# Fitting a Nanobody to an Acid-Rimmed Helical Groove

The site studied here posed a mixed chemical problem. Its floor offered the binder oily and aromatic side chains, which reward close, water-excluding contact, while acidic groups stood around and among them and made burial costly unless their polar needs were met. A binder therefore had to be greasy in some places and polar in others, often only a residue apart.

The target was a tetratricopeptide repeat-containing protein from Microbulbifer, and the stretch used may be one domain of it. Such repeats are pairs of helices that stack side by side and commonly serve as docking surfaces for other proteins. The binder was a nanobody, a single antibody domain that reaches its target mainly through three loops, CDR1, CDR2 and CDR3. Structures and outcomes alike were computed by a structure prediction model, and nothing here has been tested by experiment.

Target sequence: MTNPIIARLRAQLDQGRDSPLLRFGLGSALFNEKAYGEAAEHLQLCVEQMPDHSAAWKLLGRSQLALGDYDRARKAFTSGLEVARMKGDKQVEREIEVFLRKADKLAGN

Starting nanobody: DVQLVESGGGLVQPGGSLRLSCAASESTSSTDFRAWYRQGPGEQRELVAVITGSGSASYADSVKGRFTISRDNAKNMVYLLMSNLRPEDTAVYYCNRFGWLPWGQGTQVTVSS

Predicted starting complex, target first:
């Protein structure tokens, strides 16, 4: 059974309501359902339109980490860290630093 | 391995303009995000501007409205047009693929009267 939030956001997308906010919402909801491959697709499209969306980079990296794609995860986390610093988003910066260390540890195993 | 070479730096007066260029040694993906960074005297390297594959751009607040990043995928070129330069813009400027290491040698920009 499809999550009602995901179904509603997909319906908006089908109606042509494509935006980085929609992509982030859809990616976030898919991430919470552990649909990491699909989440990463929407989050990538989000950052294509909003490259300074540090939370979207964080979730993109987390999705790729869950998929075991450690190279892509580290690139997404590095990108997110840089834009979080550029925009002064200290909370997301700290969170990404934690995930980047986790990705480094898992890649080294 | 793609090498990125920065050029176009120099000495300029406050209020002046420069255009920096970033040449790639080989074709890069048109979907790669490209970025300019800078490192001033005694400072940590900072992201100045980023441009996506589709051409969307974002800027540090300190340069917004004065700097413009652009790309020419056919020529494998990325540019940074800097206007209304200030002494605090003095730095070595680096280009790279966004989120990628290592770095080139950079190009020096010095804003002084």
């Amino acid at each position: 059974m499809t999550n009602p939030i995901i179904a509603r956001l997909r319906a908006q997308l089908d109606q042509g309501r494509d935006s980085p906010l929609l992509r982030f919402g859809l990616g976030s909801a898919l991430f919470n359902e552990k649909a990491y491959g699909e989440a990463a697709e929407h989050l990538q499209l989000c950052v294509e339109q909003m490259p300074d969306h540090s939370a979207a980079w964080k979730l993109l990296g987390r999705s790729q980490l869950a998929l075991g794609d450690y190279d892509r995860a580290r690139k997404a986390f590095t990108s997110g860290l840089e834009v979080a610093r550029m925009k002064g988003d200290k909370q997301v910066e700290r969170e990404i630093e934690v995930f980047l260390r986790k990705a480094d540890k898992l890649a080294g195993n | 391995d793609v090498q990125l070479v920065e050029s176009g730096g120099g000495l300029v007066q406050p209020g002046g303009s420069l255009r920096l260029s970033c040449a790639a040694s080989e074709s890069t993906s048109s979907t790669d995000f490209r970025a300019w960074y800078r490192q001033g005297p005694g400072e940590q390297r900072e992201l100045v501007a980023v441009i996506t594959g589709s051409g969307s751009a974002s800027y540090a607040d300190s340069v917004k409205g004065r700097f413009t990043i652009s790309r020419d995928n056919a020529k494998n070129m990325v540019y940074l047009l800097m206007s209304n330069l200030r002494p605090e813009d003095t730095a070595v400027y680096y280009c790279n693929r966004f989120g990628w290491l290592p770095w080139g040698q950079g190009t020096q920009v010095t804003v002084s009267s």

Residues are numbered sequentially along each chain as shown, not by an antibody scheme.

In the starting model, the binder's F33 (CDR1) lay against the target's V47, E48, P51 and W57. CDR2 ran along E48 and P51 toward D52. F98 (CDR3) covered W57, S79, E82 and V83, while W100 rested on K75. Framework residues Y37, L47 and A60 reached E82, V83 and M86. Each mutant below was compared with the working design, meaning the best version at that point.

## CDR2 and CDR1 around E48

The first mutant carried T52L. In CDR2, T52 touched the target's E48 and P51, and its side chain hydrogen-bonded to the backbone of E48. Leucine is larger and has no polar group. The substitution was strongly disfavored by the calculation, and T52 stayed. The model no longer placed the binder reliably, so there were no new contacts to read. A likely reason is that leucine could not replace the threonine's hydrogen bond.

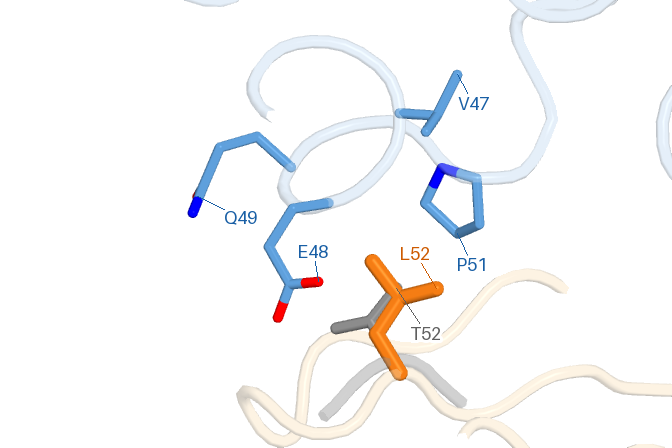
Close-up of T52L, with the variant laid onto the earlier design's pose: old side chain gray, new one orange, and target residues V47, E48, Q49 and P51 blue. In every panel, a dashed line is a polar contact in that particular model; the text goes by what most predictions agree on, which may be fewer bonds.

Next came F33H, in CDR1. The phenylalanine sat against V47, E48, P51 and W57 of the target, and histidine kept a ring but made it smaller and more polar. The mutant was predicted to diminish binding, and F33 was retained. H33 gained a hydrogen bond to the backbone of E48, yet it no longer reached V47 or W57, and T52 lost its own bond to E48. Histidine's polarity probably suited the oily part of this surface less well.

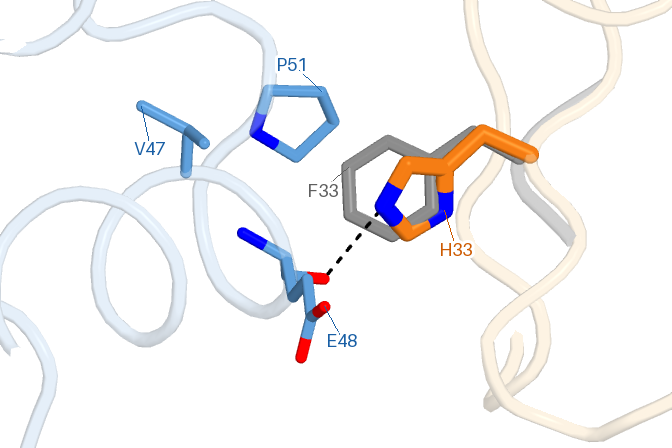
Close-up of F33H, with the old binder laid onto the new pose, showing target residues V47, E48 and P51.

The third mutant was S54V, at the tip of CDR2. S54 met the target's E48 twice, through a backbone hydrogen bond and through one from its side chain. Valine could keep only the first. The modelled interface improved, and S54V entered the working design. V54 held the backbone bond and laid its side chain against E48. Perhaps the acid's carbon chain offered valine enough nonpolar contact to offset the lost bond, though the contacts alone do not prove it.

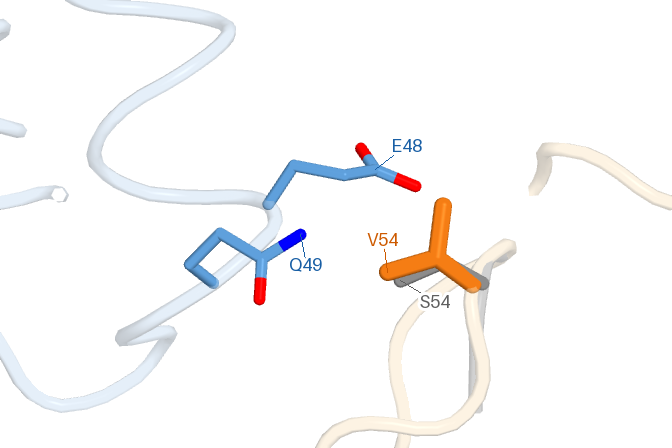
Close-up of S54V, showing target residues E48 and Q49.

One residue earlier, G53K put a long, positively charged side chain where there had been none. G53 touched the target only through a backbone hydrogen bond to E48. With an acid so near, a lysine might look attractive. The predicted effect was negative, however, and the glycine stayed. The backbone bond survived and no new contact with E48 appeared, so the contacts do not explain the loss; the added bulk may simply have been unwelcome.

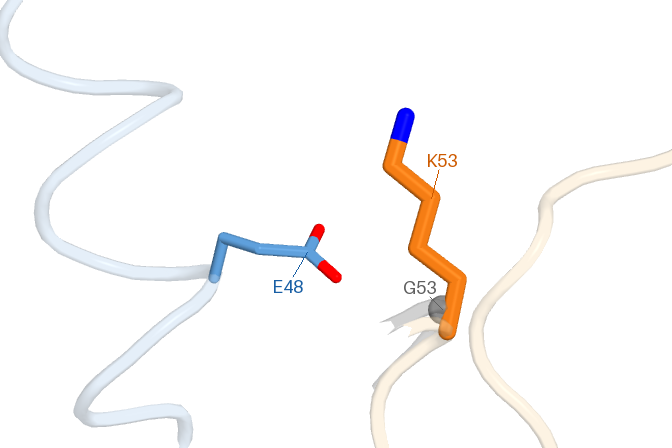
Close-up of G53K, showing target residue E48.

## CDR3 over W57, and the far side of CDR2

Attention moved to CDR3 with F98K. F98 covered the target's W57, S79, E82 and V83, a largely nonpolar patch with an acid at its side. Lysine could in principle have answered E82. Instead, the modelled interface deteriorated badly, to the point that the binder had no dependable placement, and F98 was kept. Burying a charged group beside W57 and V83 was probably too costly.

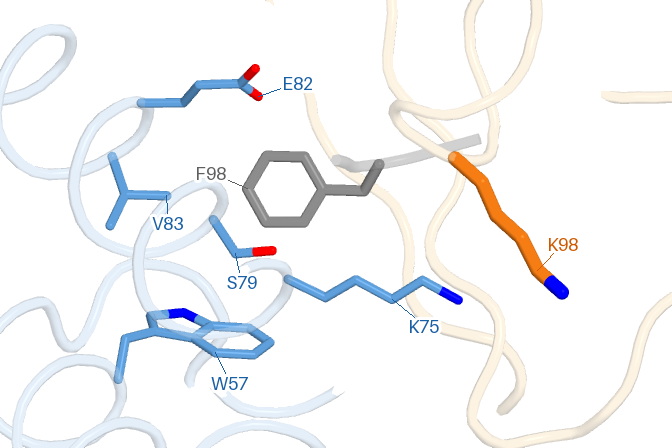
Close-up of F98K, with the variant laid onto the earlier design's pose, showing target residues W57, K75, S79, E82 and V83.

Y59G removed an entire aromatic side chain from the end of CDR2. Y59 had only grazed the target's M86 and K87. The calculation found essentially no difference, and the working design was left unchanged. G59 remained just as marginal. Elsewhere, the backbone hydrogen bonds from G53 and V54 to E48 disappeared from the model, as did V54's side-chain contact, yet the prediction held. The tyrosine's ring seems to have contributed little here.

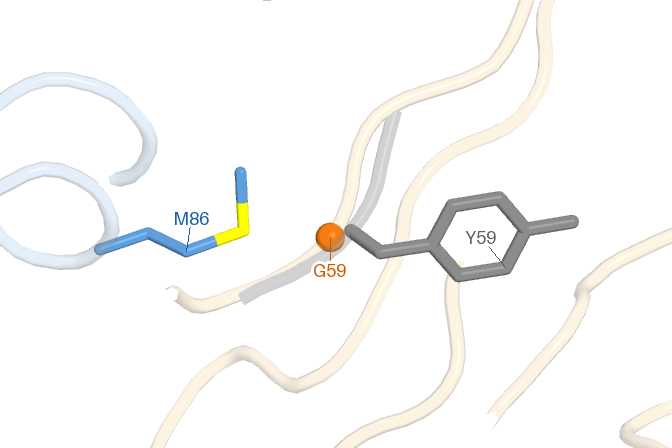
Close-up of Y59G, showing target residue M86.

F33V returned to CDR1, where F33 still touched V47, E48, P51 and W57 of the target. Valine is nonpolar like phenylalanine, but much smaller and without a ring. The mutant was heavily disfavored by the calculation, and F33 remained. The binder settled differently: V33 reached only P51, F98 moved into contact with P51, and T52 and G53 lost their hydrogen bonds to E48. Valine was probably too small to span the surface that the phenylalanine covered.

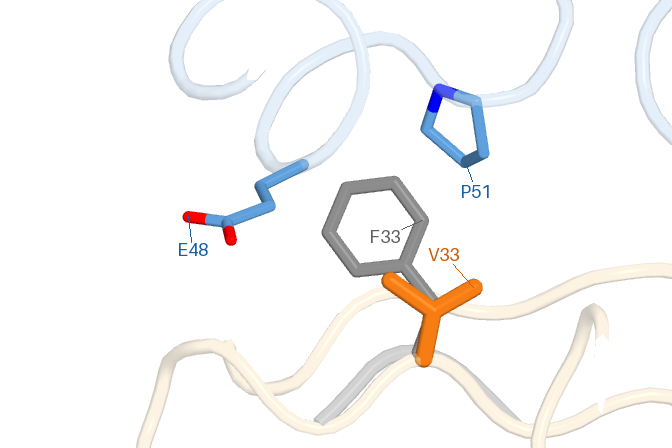
Close-up of F33V, with the old binder laid onto the new pose, showing target residues E48 and P51.

The next three mutants changed A57, a small CDR2 residue at the margin of the target's P51. A57L enlarged it with a branched, oily side chain. The predicted effect was neutral, and A57 was kept. L57 still did no more than skirt P51. Around it, S56 gained a hydrogen bond to the backbone of E48, while G53 and V54 lost theirs and F33 let go of P51. The extra bulk apparently found little target surface to cover.

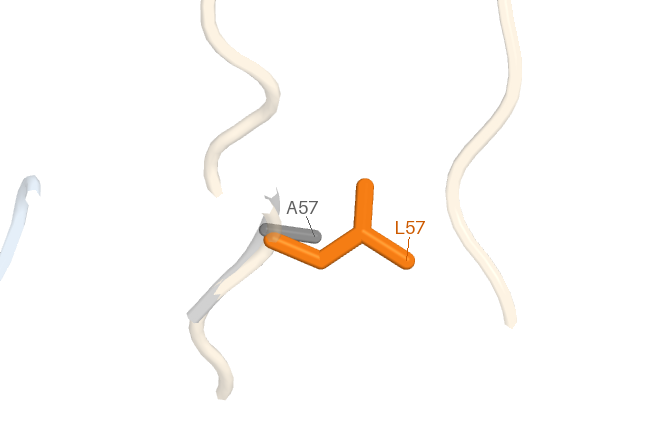
Close-up of A57L, with no target residue close enough to be drawn.

A57G went the other way and took away the alanine's methyl group, and with it the slight approach to P51. The modelled interface deteriorated, so alanine stayed. G57 had no lasting contact with the target. So small a contact hardly accounts for the loss; glycine's greater backbone flexibility may also have mattered.

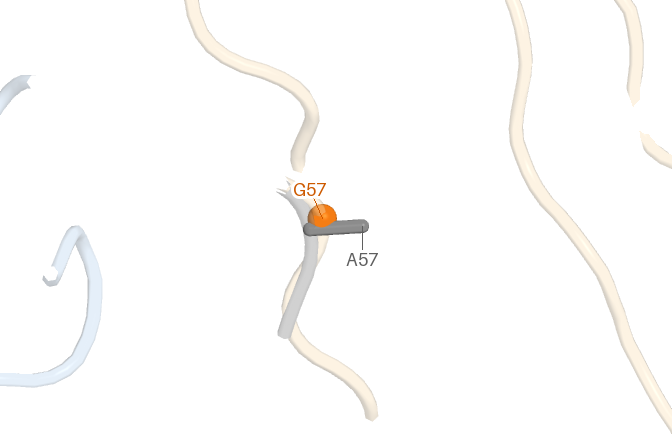
Close-up of A57G, with no target residue close enough to be drawn.

A57M tried a long, flexible, nonpolar side chain in place of the alanine beside P51. Predicted binding was about level with the working design, which did not change. M57 hovered at the edge of P51 as alanine had, and the backbone bonds from G53 and V54 to E48 again dropped out. Like leucine, methionine seems to have been tolerated without finding new target surface.

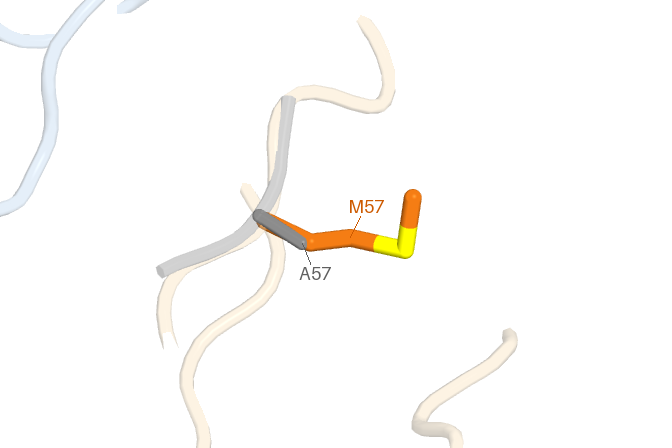
Close-up of A57M, with no target residue close enough to be drawn.

## From F33 to D52 and back to CDR3

F33W kept the aromatic character at position 33 but enlarged it. The phenylalanine's partners were, as before, the target's V47, E48, P51 and W57. The substitution was predicted to diminish binding severely, and F33 held its place. No trustworthy arrangement of the complex emerged, so new contacts cannot be described. Tryptophan's greater size was probably more than this spot could take.

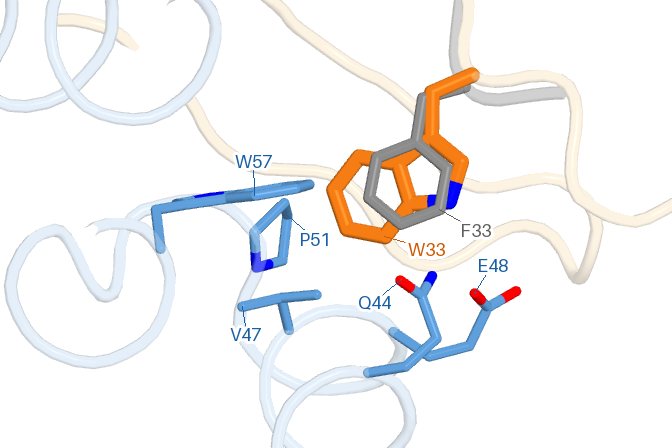
Close-up of F33W, with the variant laid onto the earlier design's pose, showing target residues Q44, V47, E48, P51 and W57.

S58L exchanged a small polar residue of CDR2 for an oily one. S58 touched the target's D52 and hydrogen-bonded to it. The predicted effect was strongly negative, and the serine stayed. L58 touched more of the target, reaching P51, D52 and M86, but the bond to D52 was gone, and both L47 and V50 lost contacts nearby. An acid left without its polar partner is a plausible cause.

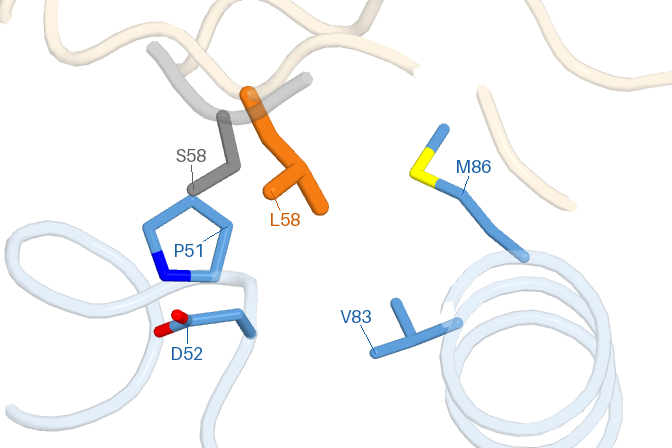
Close-up of S58L, showing target residues P51, D52, V83 and M86.

F98L replaced the CDR3 ring with a smaller, branched, nonpolar side chain. F98 covered W57, S79, E82 and V83 of the target. The calculation favored the mutant, and F98L joined S54V in the working design. L98 still touched W57, S79 and V83, gave up E82, and formed a backbone hydrogen bond to S79. Leucine may have kept the useful nonpolar contact while leaving the acid alone.

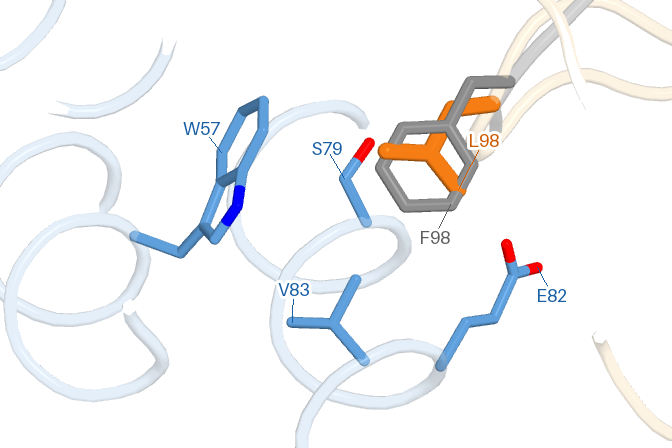
Close-up of F98L, showing target residues W57, S79, E82 and V83.

S58N then offered the target's D52 another polar side chain, larger than the serine that was bonded to it. The modelled interface deteriorated sharply, and S58 was retained. N58 touched D52 and M86, but no hydrogen bond to D52 was found. Being polar was evidently not enough in the model; the bigger amide group may have fitted less well than the small hydroxyl.

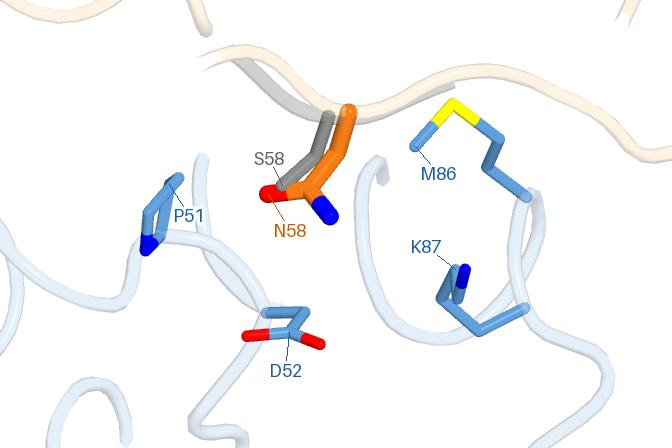
Close-up of S58N, showing target residues P51, D52, M86 and K87.

## E48, M86 and W57

T52S trimmed one methyl group from the CDR2 threonine that touched E48 and P51 and hydrogen-bonded to the backbone of E48. Serine kept the hydroxyl. The substitution was predicted to boost binding, and the working design became T52S+S54V+F98L. S52 preserved its bond and its contact with E48, let go of P51, and was joined by a new hydrogen bond from S56 to the backbone of E48. The smaller residue probably eased the fit without giving up the polar contact.

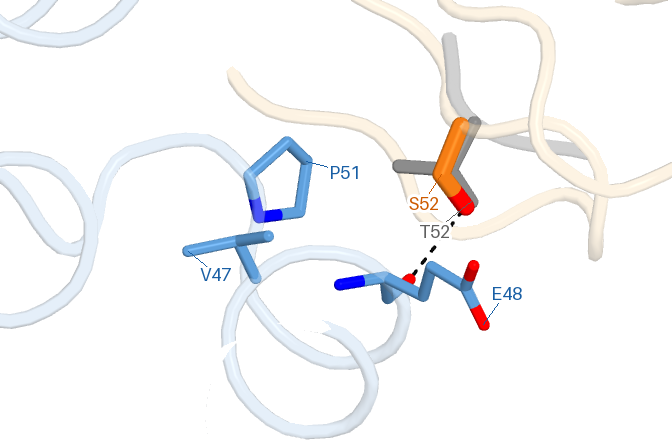
Close-up of T52S, showing target residues V47, E48 and P51.

Y59W exchanged one large aromatic side chain for a larger one at the end of CDR2, where Y59 only brushed the target's M86. Predicted binding did not move appreciably, and tyrosine was kept. W59 had the same glancing relation to M86. With so little target surface in reach, the added ring had little to act on.

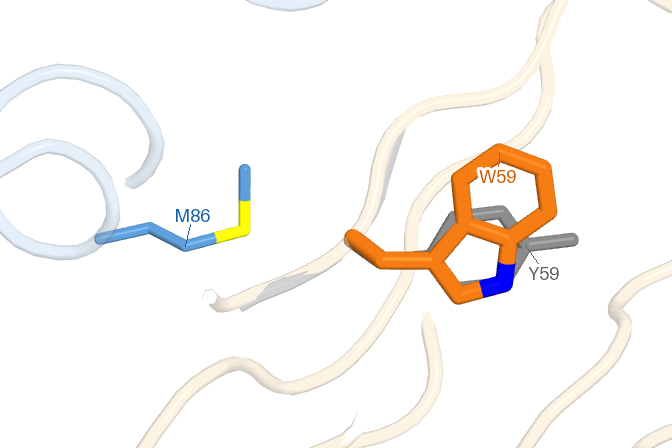
Close-up of Y59W, showing target residue M86.

L98P tested the new CDR3 leucine, which now touched W57 and S79 of the target. Proline is also nonpolar, but it is compact and stiffens the backbone. The calculation disfavored it by a wide margin, and L98 stayed. P98 had a backbone hydrogen bond to S79 and touched that residue, but it missed W57. S52 lost its bond to E48, and F33 lost V47. Proline was probably too short and too rigid to do leucine's work.

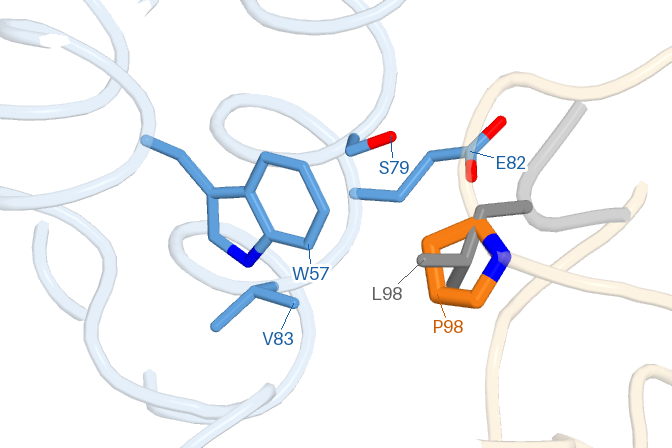
Close-up of L98P, showing target residues W57, S79, E82 and V83.

F33N placed a small polar amide where the phenylalanine met V47, E48, P51 and W57. Predicted binding fell, and F33 was kept once more. N33 touched only W57, although S30 picked up a hydrogen bond to E48 and S52 a contact with P51. Those gains did not make up for the loss, probably because asparagine is a poor partner for an oily surface.

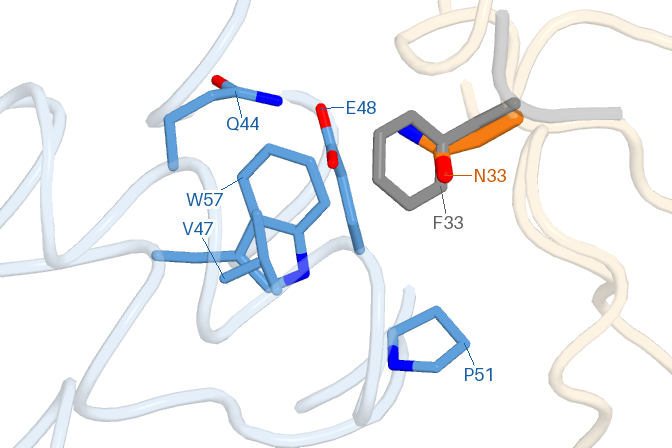
Close-up of F33N, showing target residues Q44, V47, E48, P51 and W57.

S58L appeared again, now alongside S52 and L98. The serine still hydrogen-bonded to the target's D52. The predicted effect was negative, though less severe than before, and S58 remained. L58 spread over P51, D52, V83 and M86, and L98 gained E82, while L47, V50 and S56 each lost a contact. Greater nonpolar coverage again failed to replace the bond to D52, which is the simplest reading of both results.

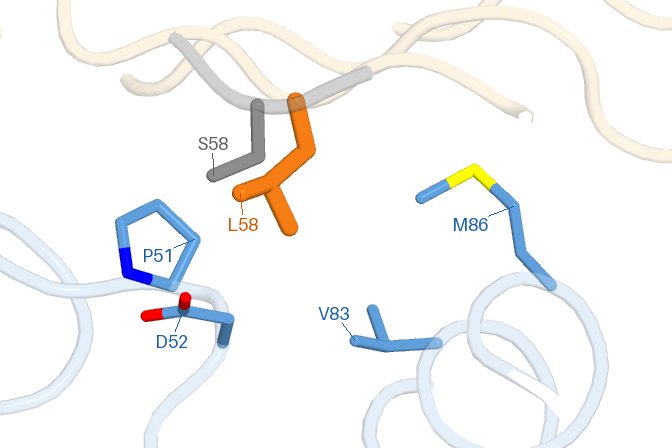
Close-up of S58L in the later design, showing target residues P51, D52, V83 and M86.

The best design overall was therefore T52S+S54V+F98L, predicted to bind far better than the starting nanobody.

Final nanobody: DVQLVESGGGLVQPGGSLRLSCAASESTSSTDFRAWYRQGPGEQRELVAVISGVGSASYADSVKGRFTISRDNAKNMVYLLMSNLRPEDTAVYYCNRLGWLPWGQGTQVTVSS

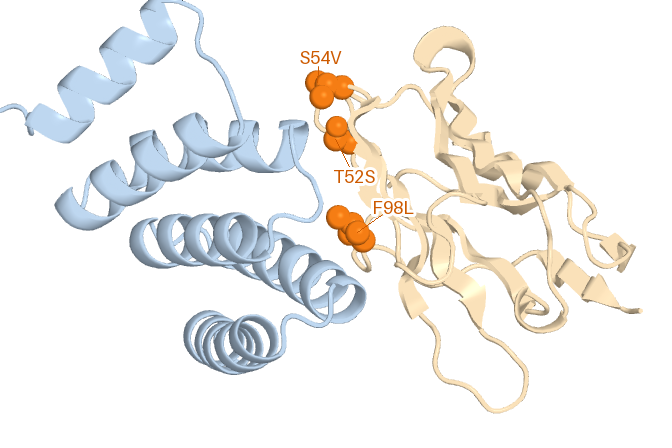
The whole final complex, with the target pale blue, the binder pale orange, and the side chains that differ from the start shown as orange spheres.

## What this target wants from a binder

The predictions favor a nonpolar core flanked by small polar residues. At position 33, facing V47, E48, P51 and W57, they favor phenylalanine: histidine, asparagine, valine and tryptophan all did worse, so neither an aromatic ring nor an oily character was enough alone. At position 98, near W57 and S79, they favor leucine over phenylalanine, and disfavor lysine and proline strongly.

Along E48, position 52 appears to need a small hydroxyl side chain, with serine preferred to threonine and leucine to be avoided. Position 54 favored valine over serine, while position 53 did better as glycine than as lysine, despite the neighboring acid. Position 58 favors serine, which can hydrogen-bond to D52; neither asparagine nor leucine replaced it.

The margins were more forgiving. Position 59 accepted glycine or tryptophan with little predicted change, and position 57 accepted leucine or methionine but not glycine. Y37, L47, V50, S56, A60 and W100 also touch the target in the final model, but they were never varied, so their importance is only suggested.

One caution applies throughout: counting contacts is a weak guide. Backbone hydrogen bonds from positions 53 and 54 to E48 vanished in several mutants whose predicted binding held steady, and leucine at position 58 touched more of the target yet did worse. For this site, the predictions favor matching size and polarity at each position over adding bulk or charge wherever a partner seems near.